Refining a minibinder against ribosomal silencing factor RsfS

The target is ribosomal silencing factor RsfS from Lachnospiraceae.

Target sequence: MANTLDIAKFIKKTLEEKKGENIDIIDISNVSIIADYFVVASASNLTQLEAMKKDLEEKLYREYQMDPKDVEGRRSSTWVLLDYGDIVIHLFTREARDFYNLERIWKDGKMIEA

Starting minibinder sequence: MSKKEKMLESILKKAKNLVEMAPKLVKEVIELLKEYEEYSKELKEAKEEGDEEKEEAVEWDRAFAGTMIKLKIRRYLKKVKQLIVDIRAYLQ

Every structure and binding outcome described here comes from computation, and none has been measured by experiment.

Round 1 makes W60D and L71N in the binder's second helix, and the variant ranks lower than the starting design. Both changes trade a hydrophobic side chain for a smaller polar one. Neither sequence docks in a reliable position, so contacts cannot explain the difference. The starting sequence remains the working design.

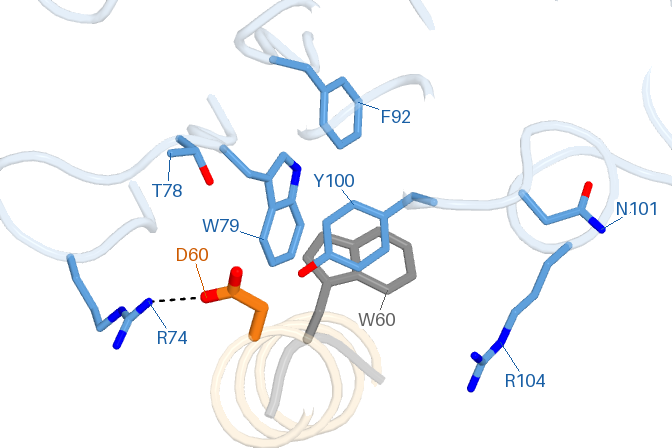
W60D is shown near target W79, F92 and Y100, with the old side chain in gray, the new one in orange and target residues in blue. Each close-up shows one of several predicted models, with close polar atoms joined by dashes; the text follows the consensus of the predictions, so the two can differ.

Round 2 makes K78R in the same helix, and predicted binding is improved. The binder now has a defined place on the target, where R78 rests against target K69 and forms a salt bridge with target D83. Arginine keeps lysine's charge but spreads it over a broad, flat group, which may reach the aspartate more readily. K78R enters the working design.

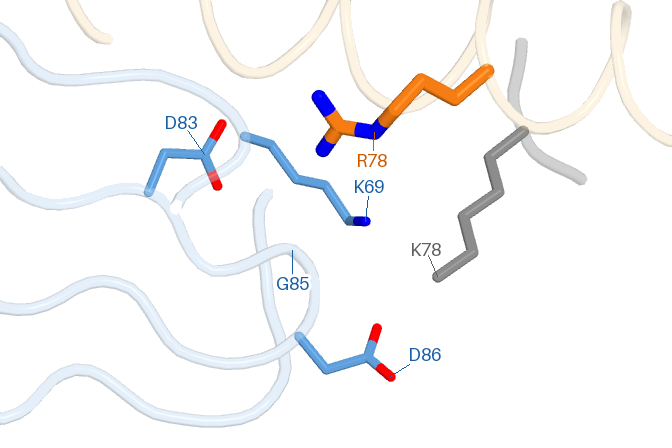
K78R is shown with target K69, D83, G85 and D86.

Round 3 tries A65Q, which scores below the working design. Binder A65 only grazes target R104, and with glutamine there the binder's placement becomes uncertain. The longer side chain may crowd this spot, though no dependable structure confirms it. Alanine stays.

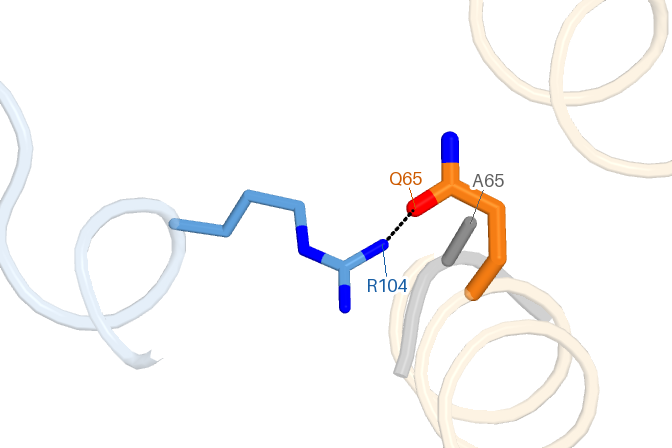
A65Q is shown beside target R104.

Round 4 combines F64L and L71I, and the pair is predicted to destabilize the complex. In the working design, F64 lies against target W79, R104 and I105, while L71 meets target I34, L81 and D83. The variant has no well-defined binding position. Both replacements are hydrophobic, which suggests that shape matters too: leucine lacks the flat ring, and isoleucine branches closer to the backbone. Their effects cannot be separated here, and neither is kept.

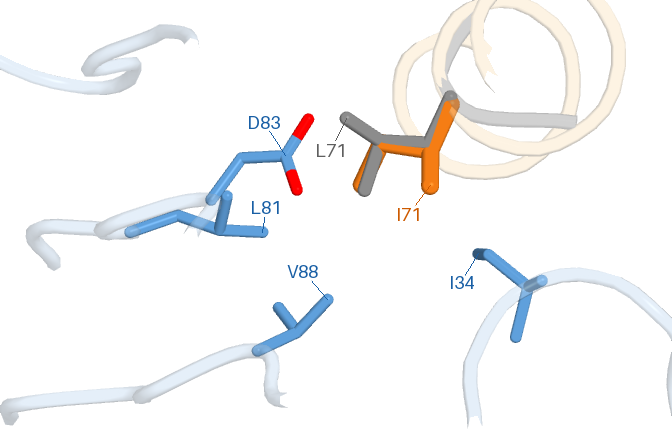
L71I is shown with target I34, L81, D83 and V88, with the variant laid onto the earlier design's pose.

Round 5 brings E56A, A57K and W60F to the second helix, and the result ranks higher. Binder positions 56 and 57 both still touch target F99, although alanine gives up the glutamate's contact and hydrogen bond with target Y100. F60 keeps the tryptophan's contacts with target W79, F92, Y100 and L102, losing only N101. Elsewhere, binder E28 gains packing against target S32 and binder F64 against target H90, while binder E35, D61 and F64 lose interactions with target R104. The smaller ring may let the helix settle differently into this aromatic patch, but the gain belongs to the changes as a set. All three are carried forward.

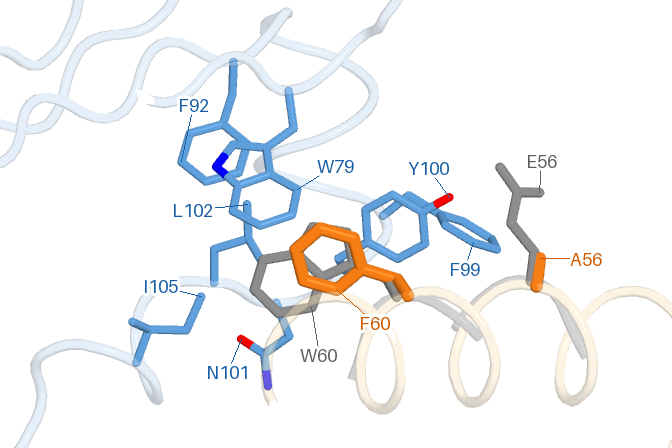
W60F and E56A are shown with target W79, F92, F99, Y100 and L102.

With A56L and F64L in round 6, predicted binding is reduced. L56 touches target F99 just as alanine does. L64 holds on to target W79 and I105 but misses H90, and binder E28 and T67 lose their packing against target S32 and W79, respectively. The missing ring is a plausible cause, though A56L may contribute. The working design stands.

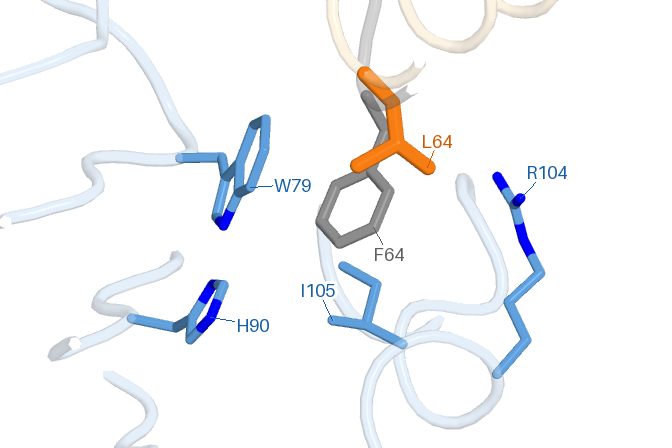
F64L is shown with target W79, H90, R104 and I105.

Round 7 makes E53L and R75E, and the variant is far inferior by the score. Before the changes, binder E53 leans on target F99. Binder R75 hydrogen-bonds to the backbone of target I33 and I34, packs against I34 and A35, and forms salt bridges with D36 and D86. Afterward, the binder cannot be placed with confidence. A glutamate facing these aspartates would be expected to repel them, making R75E the likelier cause, although it is not tested alone. Both changes are dropped.

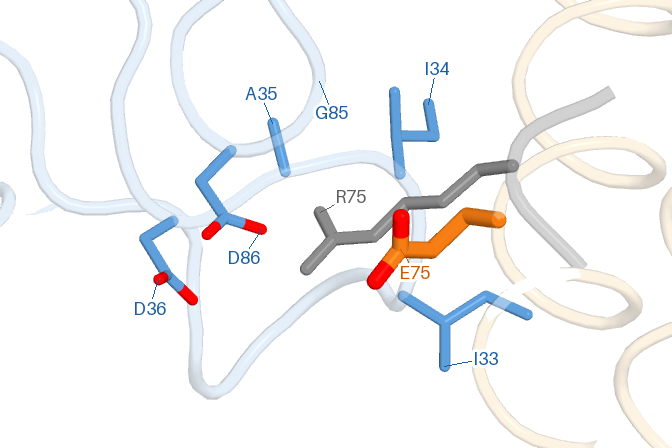
R75E is shown with target I33, I34, A35, D36 and D86.

Round 8 introduces K57E and T67E, which together rank lower. Binder K57 had rested on target F99, and T67 on target E72 and W79, but the variant yields no trustworthy arrangement. Glutamate at 67 would put a negative charge beside target E72, while glutamate at 57 offers the phenylalanine a shorter nonpolar stem. Either could be responsible, and neither is retained.

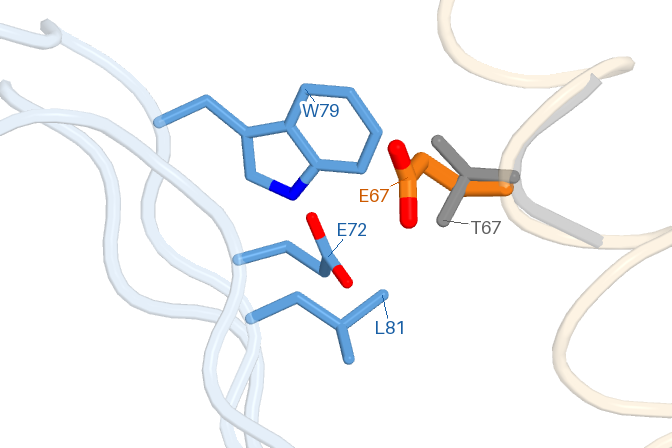
T67E is shown with target E72, W79 and L81.

Round 9 pairs K24R in the first helix with K72A in the second, and this variant scores far above the working design. K24 had packed against target I33, whereas R24 only brushes S29, S32 and I33. K72 had hydrogen-bonded to target S32 and packed against I34, whereas A72 lightly touches I33 and I34. Binder R75 also loses its hydrogen bond to the backbone of target I34. These thinner contacts do not explain the gain, though removing a long, charged side chain from beside the isoleucines might ease crowding. Both changes join the working design.

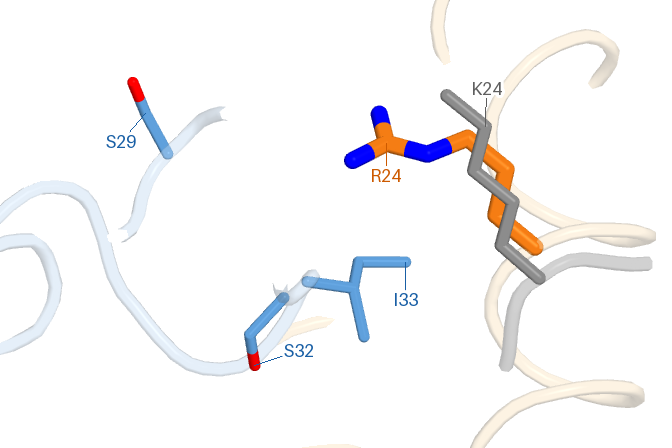
K24R is shown with target S29, S32 and I33.

Round 10 makes A63H, and predicted binding is essentially unchanged. The alanine has no lasting contact with the target, while the histidine reaches target W79. An added contact evidently need not bring a benefit, and A63 is retained.

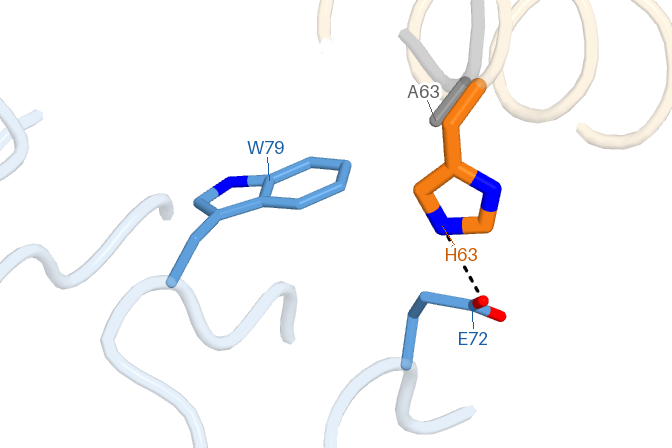
A63H is shown with target E72 and W79.

In round 11, K57V and F60Y give a design that is inferior by the score. V57 still meets target F99. Y60, however, keeps only target W79 and loses F92, Y100 and L102. The hydroxyl at the ring's tip may fit poorly in this largely nonpolar site, although the valine's share is unknown. K57 and F60 stay.

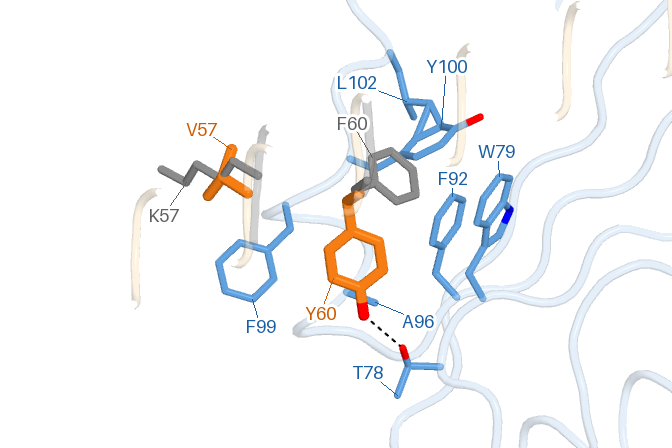
F60Y and K57V are shown with target W79, F92, F99, Y100 and L102.

Round 12 makes V19E, R74L and V80A, and the variant ranks about level with the working design. Binder positions 19 and 80 make no steady target contact before or after. L74 gives up the arginine's salt bridges with target D70 and E72, and binder L25 loses target I33. Meanwhile, binder K70 pairs with target D70, and binder K79 and R75 gain contacts with target D86. These neighboring basic residues may make up for the loss. None of the changes is adopted.

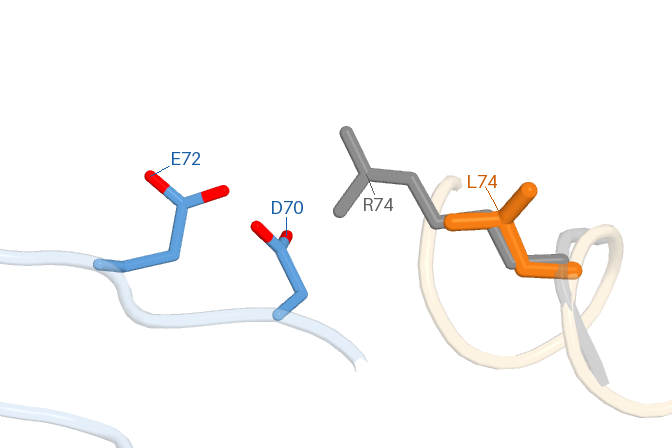
R74L is shown with target D70 and E72.

Round 13 makes F64G, which is predicted to destabilize the complex greatly. Glycine loses all the ring's packing against target W79, H90 and I105. The disturbance spreads, as binder A56, F60 and D61 lose contacts with target F99, L102 and R104, respectively. New links from binder E35 to target R104 and from binder K57 to the backbone of target F99 do not make up for this. This single change shows how much position 64 matters, probably because glycine both leaves a gap and favors a helix poorly. F64 stays.

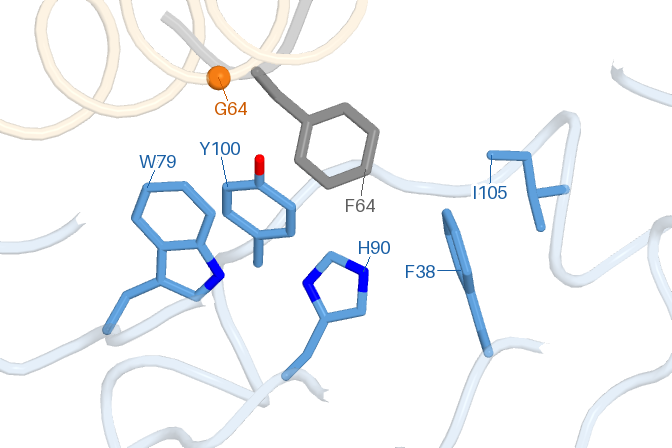
F64G is shown with target F38, W79, H90, Y100 and I105.

Round 14 combines E28K in the first helix with M68K and R74E in the second, and predicted binding is sharply reduced. E28 had hydrogen-bonded to target S32 and the backbone of I33, and packed against S32 and I34; K28 makes no steady contact. K68 still touches target I34, but brings a charge to a nonpolar neighbor. E74 replaces the salt bridges to target D70 and E72 with a like charge near D70 and D83. Binder F60, T67 and L71 also lose packing, although T67 and K70 gain contacts with target E72 and D70. Repulsion and lost hydrogen bonds probably both contribute, and all three changes are discarded.

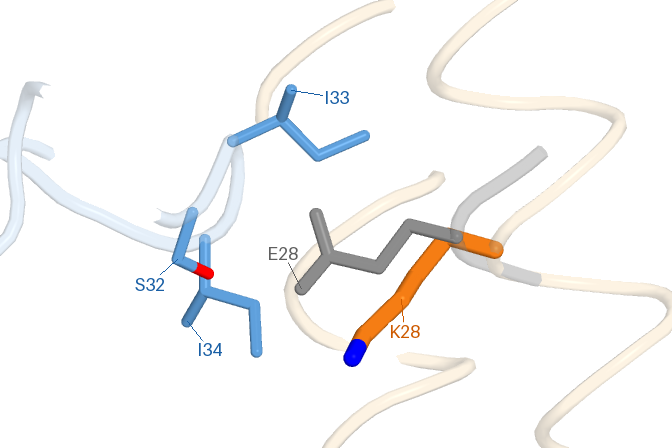
E28K is shown with target S32, I33 and I34.

Round 15 returns to lysine with R78K, and the variant scores below the working design. K78 still lies against target K69, but its positive charge now sits close to that lysine's, and its salt bridge to target D83 is gone. Binder R74 picks up D83 and binder R75 packs against target D86, without offsetting the loss. As in round 2, arginine seems to offer a geometry that charge alone cannot supply, and R78 is kept.

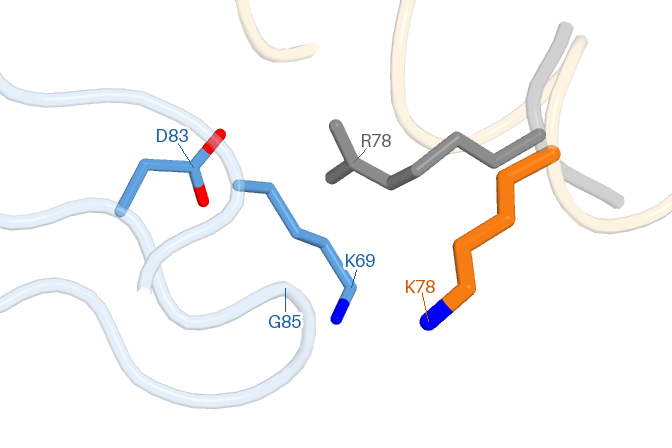
R78K is shown with target K69, D83 and G85.

Round 16 makes F64M, which ranks lower. Like leucine, methionine keeps target W79 and I105 but fails to meet H90, while binder R75 gains packing against target D86. A flat aromatic ring appears to span this site better than an aliphatic chain does. The working design keeps F64.

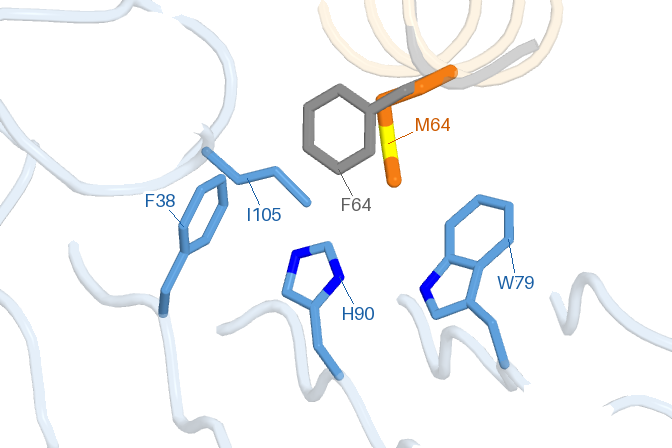
F64M is shown with target F38, W79, H90 and I105.

The best design overall is the one from round 9, carrying K24R, E56A, A57K, W60F, K72A and K78R. It ranks far higher than the start and has a confidently modelled interface.

Final sequence: MSKKEKMLESILKKAKNLVEMAPRLVKEVIELLKEYEEYSKELKEAKEEGDEEKEAKVEFDRAFAGTMIKLAIRRYLRKVKQLIVDIRAYLQ

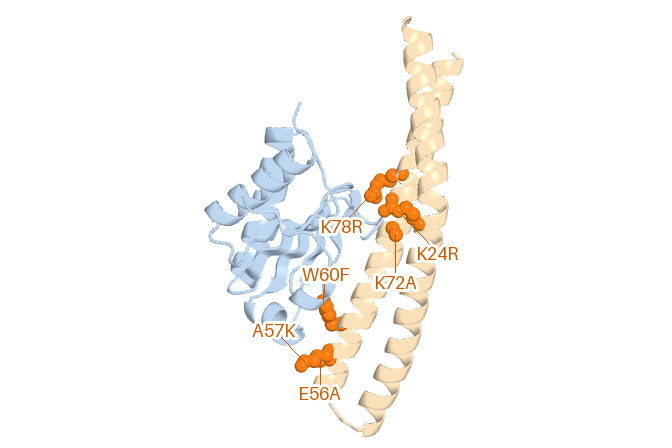
The final complex is shown with the target in pale blue, the binder in pale orange and the side chains that differ from the start as orange spheres.

The predictions favor a binder whose second helix lays nonpolar side chains across the target's strands. Phenylalanine at binder position 64 spans target W79, H90 and I105, and phenylalanine at 60 fits among target W79, F92, Y100 and L102. Binder L71 covers target I34, L81 and V88, while positions 53, 56 and 57 flank target F99. Farther along, the target's acidic residues call for positive charge: arginine at 78 for target D83, arginine at 75 for target D36 and D86, and a basic residue at 70 or 74 for target D70 and E72. At the target's S32–I34 loop, the favored design offers binder M21, L25 and M68 for packing, E28 for hydrogen bonds, and the R24 and A72 combination.

Single changes argue against glycine or methionine at binder position 64, glutamine at 65 and lysine at 78. With less certainty, because they come with other changes, the predictions also disfavor tyrosine at 60, leucine at 64, lysine at 28, and glutamate at 67, 74 or 75, where it would face the target's own negative charges.